Lecture notes: an antibody Fv against S-adenosylmethionine decarboxylase

The binder covers a patch of the target built mostly from helices, with short loops at its edge. The target is S-adenosylmethionine decarboxylase from a viral metagenome, and the sequence shown may be one domain of it. Enzymes of this family supply a building block for polyamine synthesis. Every structure and every outcome below was computed; none of the binding was measured in an assay.

Target sequence: MSVGKHIILDLYDVNNEILQSINTSTLYIFNDFIDHILKTANIHLLSKNIHFFDFNHENKKIDGAFTALYLLSESHLSIHTWPEKRYIAIDIFTCGNCNVEYIAQRFIDYFEPKNKKLTLLERGKYPK
Starting binder, heavy (H:) and light (L:) variable domains: VH: DVQLQESGPSLVKPSQTLSLTCSVTGDSVTSDPWSWIRKFPGNRLEYMGYVSYEGDTYYNPSLKSRISITRDTSKNQYYLDLNSVTTEDTATYYCANQPFDYWGQGTLVTVSA VL: DIVLTQSPATLSVTPGNSVSLSCRASQSVYGLLHWYQQKSHESPRLLIKAYGIQASGIPSRFSGSGSGTDFTLSINSVETEDFGMYFCQQPLRKNTTFGGGTKLEIK

Backbone model:
């Protein structure tokens, strides 16, 4: 039995109206979603840190560009967004008996991507 | 818990500036923007705008040329200034945090000659 | 601006019966719709958050459903304390907008 499960989740062609609705004035809506899905999965959130970028690499004003790190009692959840590419990178690392796949599916439902890549890793297996 | 309370004049003459204060007490919600909302006679609600703790603002486009929302973080207060008022600005004015789970009691402002 | 149209404007109900209040958006707001109650001489009270999440301390008889453009607030077994105004709100845009309200009154 591994110590934990780690999902690397790449979301492509996401719904940018949803993604760009996440900004400093509406962050509470996304945080309510996060709190709800973590509570449903019996995962304890300890703290969070979220940073919004006002401009993309071309110095154009953009909504929905942020990086977020959520400290969980057993590991972490991270989210990085590129609304100019309609792309979201998500890392979900938690205990081995936690339903990490449930959390990944909730993000897929939330952002409505047209394509995704999901990689599941087991962590903490003894080598050899 | 957070408590919000509006204060300011209840009567303003046309063409003057309506100025209101929202005083915040209790636990600080420094990550939330501070908003003004008004309710017209007939129960129509209109979002007016916000100011963040850092001083960033957003204003309803219909009010953009007349509205200013500012704050004083040392006093835990934020302010509404609405210029060039008309009788159509008569409403009950509320302050609220941006999640809208904490609202002030509301203050009726009448614009009349 | 996203226009929210609430219907009916007034709904008369006998306590104990169930009701549904409608909110229609002029364009999709996905699951991003809030519901508020406002009783006479009180401030608005948040009932239902986005995606149908019930706000803290709200009785289970209140529920929200719908997505896209059509949303419903349901009140199972209306109690006398439930009479008042009900508003929907879309928080999708920075320029958040409210519906015109539904007055729930005793029949």
């Amino acid at each position: 039995m591994s110590v934990g499960k780690h999902i690397i989740l790449d979301l492509y062609d996401v719904n940018n109206e949803i993604l760009q609705s996440i900004n400093t004035s509406t962050l509470y809506i996304f945080n309510d979603f996060i709190d709800h899905i973590l509570k449903t999965a019996n995962i304890h959130l300890l703290s969070k840190n979220i940073h919004f970028f006002d401009f993309n690499h071309e110095n154009k004003k953009i909504d929905g560009a942020f990086t977020a790190l959520y400290l969980l009692s057993e590991s972490h959840l991270s989210i990085h967004t590129w609304p100019e590419k309609r792309y979201i990178a998500i890392d979900i690392f938690t205990c081995g008996n936690c339903n990490v796949e449930y959390i990944a599916q909730r993000f897929i439902d939330y952002f409505e991507p047209k394509n995704k890549k999901l990689t599941l890793l087991e962590r903490g297996k003894y080598p050899k | 818990d957070v408590q919000l309370q509006e204060s300011g004049p209840s009567l303003v003459k046309p063409s003057q500036t309506l100025s209101l204060t929202c005083s915040v007490t209790g636990d600080s919600v420094t990550s939330d923007p501070w908003s003004w909302i008004r309710k017209f006679p007939g129960n129509r609600l209109e979002y007016m705008g916000y100011v963040s703790y850092e001083g960033d603002t957003y204003y309803n486009p219909s009010l953009k040329s007349r509205i200013s929302i500012t704050r004083d973080t040392s006093k835990n207060q934020y302010y509404l200034d609405l210029n060039s008022v008309t009788t159509e600005d008569t409403a009950t004015y509320y302050c609220a945090n941006q999640p809208f789970d904490y609202w002030g009691q509301g203050t009726l402002v009448t614009v009349s000659a | 601006d996203i226009v929210l149209t609430q219907s009916p404007a007034t709904l008369s109900v006998t306590p104990g019966n169930s009701v549904s209040l409608s909110c229609r958006a002029s364009q999709s707001v996905y699951g991003l719709l809030h519901w508020y109650q406002q009783k006479s001489h009180e401030s608005p009270r948040l009932l239902i958050k986005a995606y149908g999440i019930q706000a803290s301390g709200i009785p289970s008889r209140f529920s929200g459903s719908g997505s896209g453009t059509d949303f419903t607030l349901s009140i199972n077994s209306v109690e006398t304390e439930d009479f008042g105004m009900y508003f929907c709100q879309q928080p999708l845009r920075k320029n958040t907008t409210f519906g015109g309200g539904t007055k729930l009154e005793i029949k």

Residues are numbered sequentially along each chain. Target residues are written without a prefix; binder residues carry H: or L:.

The patch mixes three kinds of chemistry. Ile18, Tyr28, Ile29 and Tyr110 offer nonpolar or aromatic surface, Glu17 and Asp32 carry negative charge, and Ser25 and Asn15 are small and polar. In the starting model the heavy chain sat over Ser25 and Tyr28, while the light chain covered the rest. L:Lys49 formed a salt bridge with Asp32, and L:Arg93 formed one with Glu17. This starting design was the first template. At each step a replacement was made in the template and compared with it.

Step 1. For the H:P33V variant, binding was expected to be on par with the template's. H:Pro33 sits in CDR-H1, where it rested against Ser25, and H:Val33 kept that contact. Both side chains are small and nonpolar, which probably explains why little changed. The template stayed as it was.

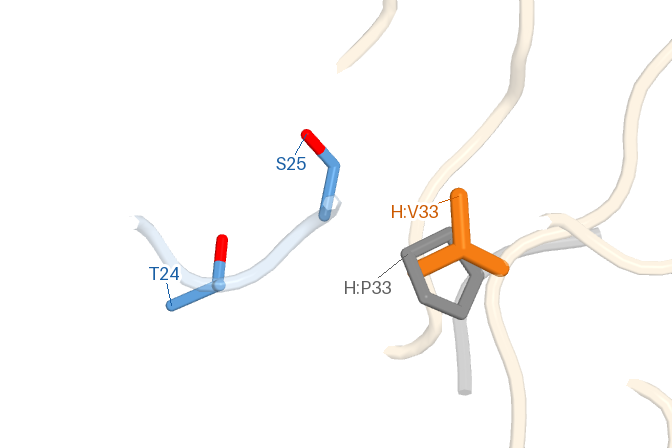
H:P33V in CDR-H1, with the old side chain in gray, the new one in orange, and target residues Thr24 and Ser25 in blue. These views use one predicted model apiece and draw its polar contacts as dashes; the discussion ignores those that don't recur across predictions.

Step 2. When introduced into this binder, H:Q98E + H:P99D was predicted to impair binding to the target severely. Both positions lie in CDR-H3. In the template, the backbone of H:Gln98 hydrogen-bonded to Tyr28, and H:Pro99 lay against the same tyrosine. The variant's pose was too uncertain to read contacts from. One inference is that two added negative charges suited the surface around Tyr28 poorly, though the pair cannot be separated. The template was kept.

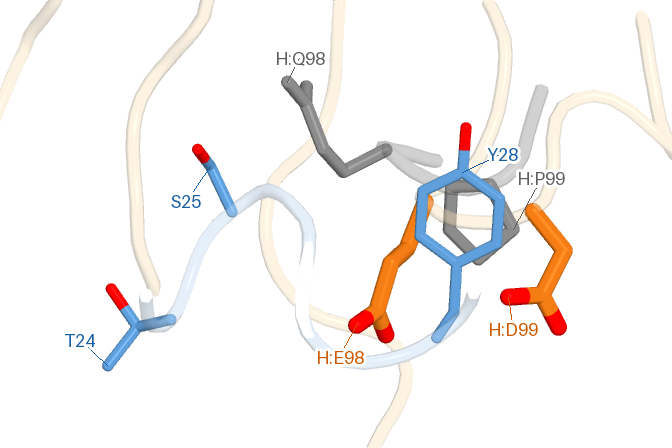
H:Q98E + H:P99D in CDR-H3, drawn with target residues Thr24, Ser25 and Tyr28.

Step 3. L:K49R — predicted call: worse. L:Lys49 is a framework residue, and it both touched Asp32 and formed a salt bridge with it. Arginine keeps the positive charge, yet the model did not place L:Arg49 reliably. Charge alone was apparently not enough here; the bulkier arginine head group may have fitted less well. The template was unchanged.

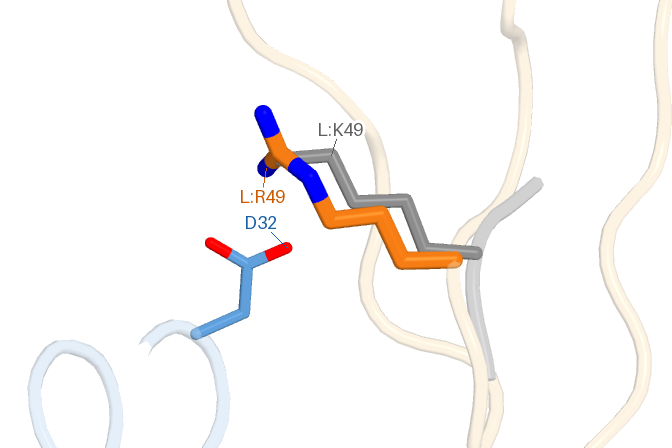
L:K49R in the light-chain framework, drawn with target residue Asp32.

Step 4. For the H:P99I + L:I53V variant, binding was expected to be far weaker than the template's. H:Pro99 in CDR-H3 had covered Tyr28, and L:Ile53 in CDR-L2 had rested on His36. Neither new side chain had a dependable position in the model. Both replacements stayed nonpolar, so lost polarity cannot be the reason; changed shape is a possible one. The result belongs to the pair, and the template was retained.

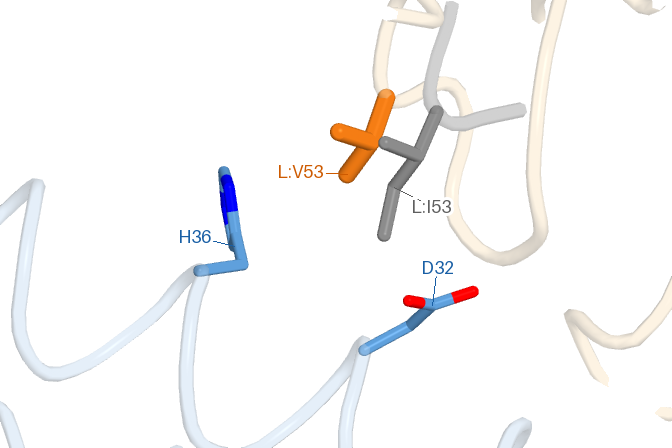
L:I53V in CDR-L2, drawn with target residues Asp32 and His36.

Step 5. When introduced into this binder, H:Y50T + L:Y30W was predicted to impair binding to the target by a large margin. H:Tyr50 in CDR-H2 had lain against Ser25. L:Tyr30 in CDR-L1 had touched Asn15, Glu17 and Ile18, and had also hydrogen-bonded to Glu17. The new contacts could not be read with any assurance. Threonine is much smaller than tyrosine and has no ring, which may have cost cover over Ser25, but the share owed to each replacement is unknown. Neither was carried forward.

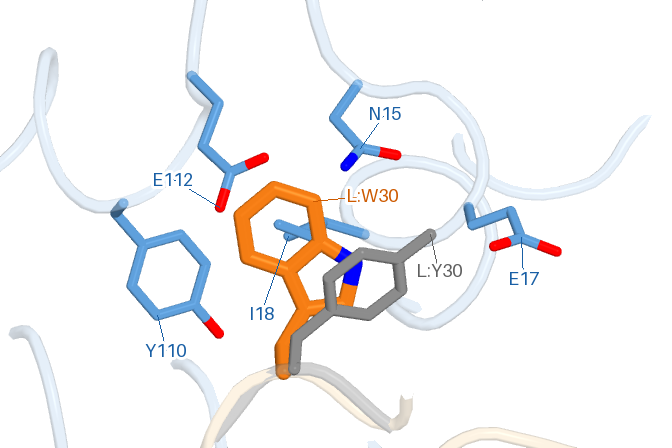
L:Y30W in CDR-L1, with the variant laid onto the earlier design's pose and target residues Asn15, Glu17, Ile18, Tyr110 and Glu112 drawn.

Step 6. L:P91V — predicted call: better. L:Pro91, in CDR-L3, had rested against Ile29, and L:Val91 did the same. Valine is a nonpolar partner well suited to isoleucine, but so was proline, and the contacts do not explain the gain. L:P91V was carried into the new template.

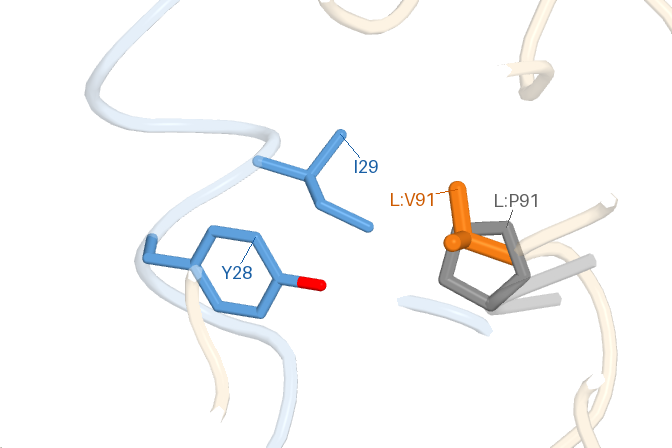
L:P91V in CDR-L3, drawn with target residues Tyr28 and Ile29.

Step 7. For the L:Y51S variant, binding was expected to be weaker than the template's. L:Tyr51 in CDR-L2 had lain against Tyr110, whereas L:Ser51 held no lasting contact with the target. The likely reason is the loss of a large aromatic side chain beside another aromatic one. The template still carried L:P91V alone.

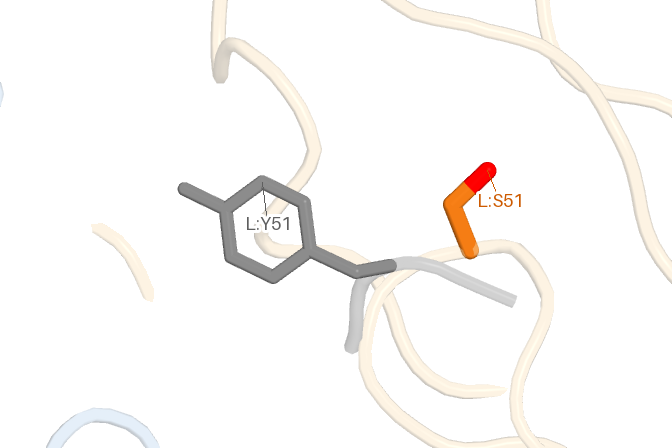
L:Y51S in CDR-L2, with the old binder laid onto the new pose and no target residue close enough to be drawn.

Step 8. When introduced into this binder, H:P33V + L:Y51A was predicted to impair binding to the target. H:Val33 still touched Ser25, as H:Pro33 had, but L:Ala51 lost the contact with Tyr110. Elsewhere, H:Tyr53 gained a contact with Thr24 and L:Leu32 lost one with Ile29. Alanine's small side chain offers much less surface than tyrosine's. H:P33V had made little difference in the starting design, which points towards L:Y51A without proving it. The template was unaltered.

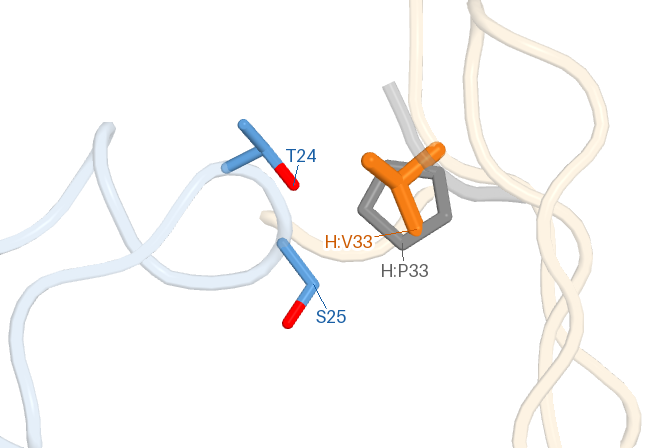
H:P33V in CDR-H1, here in the variant that also carries L:Y51A, drawn with target residues Thr24 and Ser25.

Step 9. H:D56G + L:Y51T — predicted call: worse. H:Asp56 in CDR-H2 had no steady contact with the target, and neither did H:Gly56. L:Thr51 lost the contact with Tyr110. L:His34 gained a hydrogen bond to Tyr28 and a contact with Ile29, while L:Tyr30 lost its hydrogen bond to Glu17. Threonine lacks tyrosine's aromatic ring, a plausible cause, though the replacements were tested together. Neither was kept.

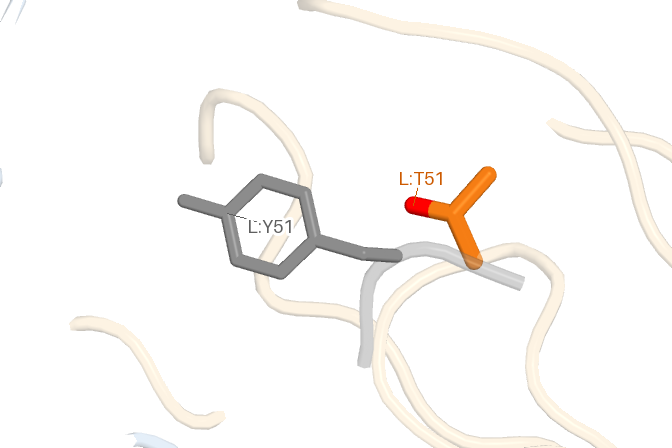
L:Y51T in CDR-L2, with the old binder laid onto the new pose and no target residue close enough to be drawn.

Step 10. For the L:G31I + L:V91L variant, binding was expected to be stronger than the template's. L:Gly31 in CDR-L1 had made no steady contact, but L:Ile31 lay against Tyr110. L:Leu91 kept the contact with Ile29. L:Tyr51 moved from Tyr110 to Phe33 and His36, and L:Leu32 lost its contact with Ile29. Added nonpolar surface over Tyr110 may have helped, but the two replacements were not separated. Both joined the template.

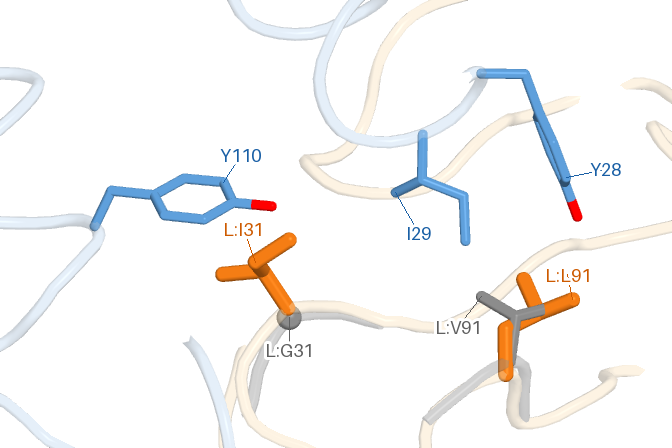
L:G31I in CDR-L1 and L:V91L in CDR-L3, drawn with target residues Tyr28, Ile29 and Tyr110.

Step 11. When introduced into this binder, L:L32F + L:Y51A was predicted to impair binding to the target greatly. L:Leu32 in CDR-L1 had made only light contact with Ser21, Ile29 and Tyr110; L:Phe32 covered Ile18, Ile29 and Tyr110 more fully. L:Ala51, however, lost Phe33 and His36. Three contacts appeared elsewhere: H:Tyr50 hydrogen-bonded to Ser25, L:Tyr30 touched Glu112, and L:Leu91 touched Tyr28. Losing the ring at L:51 may have outweighed these gains, but the pair leaves that open. The template stood.

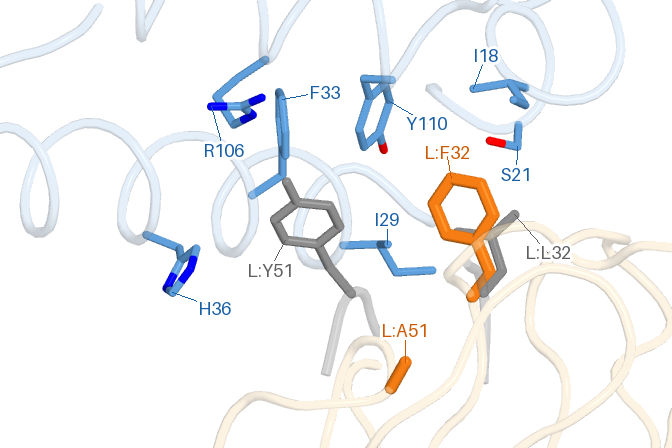
L:L32F in CDR-L1 and L:Y51A in CDR-L2, drawn with target residues Ile18, Ser21, Ile29, Phe33, His36, Arg106 and Tyr110.

Step 12. L:G52D — predicted call: better. L:Gly52 in CDR-L2 had no steady contact, while L:Asp52 formed a salt bridge with Arg106. Opposite charges attract, which probably accounts for much of the gain. Around it, H:Tyr50 gained a hydrogen bond to Ser25, and L:Gln27 gained one to Glu17. L:Tyr30 exchanged its contacts with Glu17 for one with Glu112, and H:Pro33 let go of Ser25. L:G52D was added to the template.

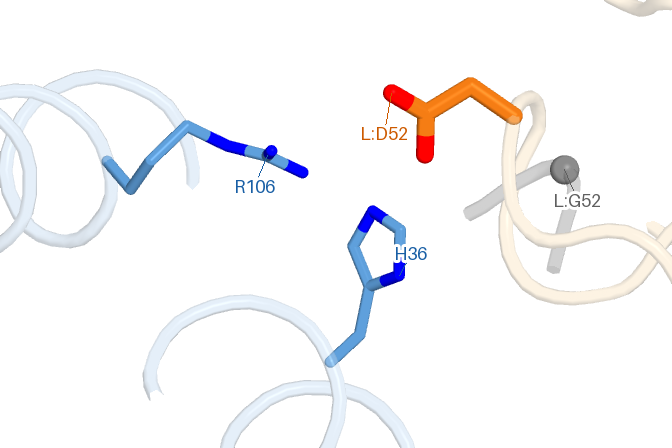
L:G52D in CDR-L2, drawn with target residues His36 and Arg106.

Step 13. For the L:K49N variant, binding was expected to be far weaker than the template's. L:Lys49 had kept its contact and salt bridge with Asp32. Asparagine is shorter and uncharged, so it cannot form that salt bridge, a likely reason for the drop. Its modelled position was itself unclear. The template kept lysine.

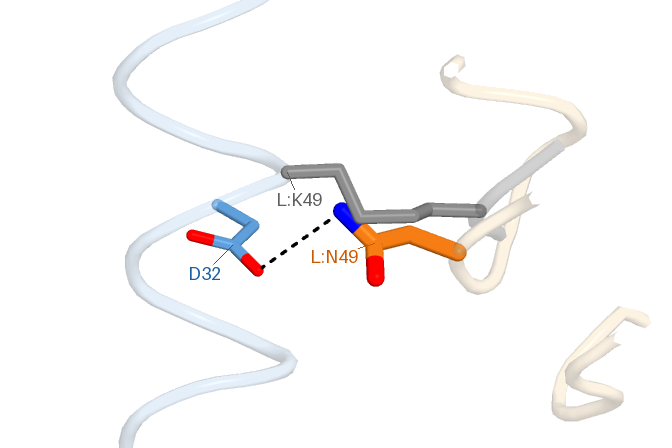
L:K49N in the light-chain framework, drawn with target residue Asp32.

Step 14. When introduced into this binder, H:S52N was predicted to have almost no effect on binding to the target. H:Ser52 in CDR-H2 made no steady contact, and H:Asn52 made none either. Exchanging one small, uncharged polar residue for another away from the target would be expected to matter little. The replacement was not carried forward.

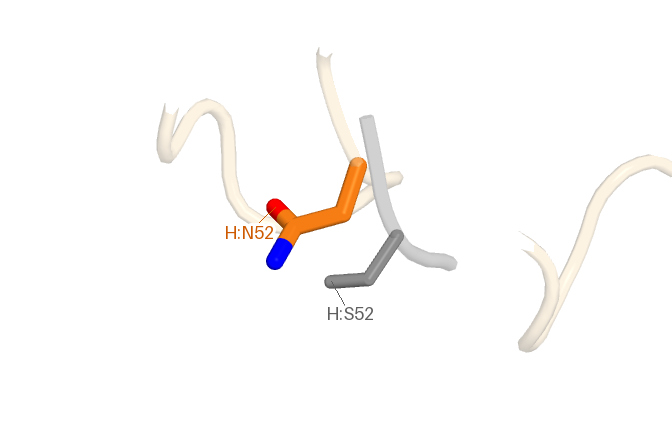
H:S52N in CDR-H2, with no target residue close enough to be drawn.

The best design overall was therefore the one from step 12. Relative to the start it carries L:G31I, L:P91L (reached through valine) and L:G52D, and its predicted binding was far better than the starting design's.

Final binder, heavy and light variable domains: VH: DVQLQESGPSLVKPSQTLSLTCSVTGDSVTSDPWSWIRKFPGNRLEYMGYVSYEGDTYYNPSLKSRISITRDTSKNQYYLDLNSVTTEDTATYYCANQPFDYWGQGTLVTVSA VL: DIVLTQSPATLSVTPGNSVSLSCRASQSVYILLHWYQQKSHESPRLLIKAYDIQASGIPSRFSGSGSGTDFTLSINSVETEDFGMYFCQQLLRKNTTFGGGTKLEIK

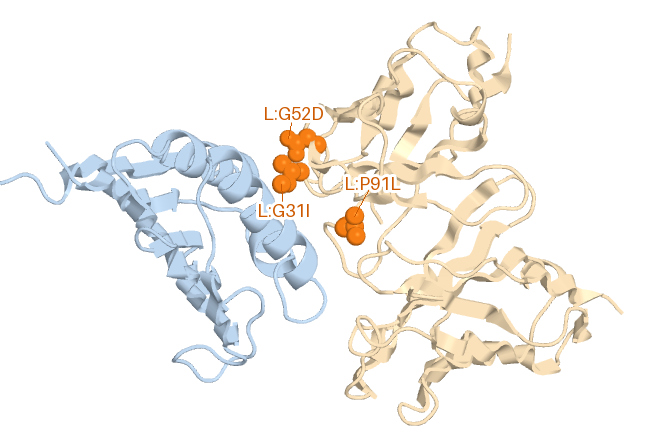
The whole final complex, with the target in pale blue, the binder in pale orange, and the side chains that differ from the start shown as orange spheres.

What this target wants from a binder, so far as the predictions show, is a light chain that matches charge with charge and covers the nonpolar helix surface between. At L:49 they favor lysine facing Asp32: arginine was worse and asparagine far worse. At L:52 they favor aspartate, which reaches Arg106. L:Arg93 pairs with Glu17 in the final model, but no replacement was tried there.

At L:91 a nonpolar side chain is favored over Ile29. Valine alone improved on proline; leucine came in with L:Ile31, so those two share their credit. L:51 is best left as tyrosine: serine alone was worse, and alanine and threonine were worse in combinations, even though this tyrosine is not among the main contacts of the final model.

On the heavy chain, the predictions favor keeping H:Gln98 and H:Pro99 over Tyr28, and H:Tyr50 over Ser25, though each was tested only alongside another replacement. The same caution covers L:Tyr30 and L:Ile53. H:33 accepted valine and H:52 accepted asparagine with little change, so neither looks like a place to seek large gains. Above all, the predictions advise against removing the charge at L:49 or the aromatic ring at L:51.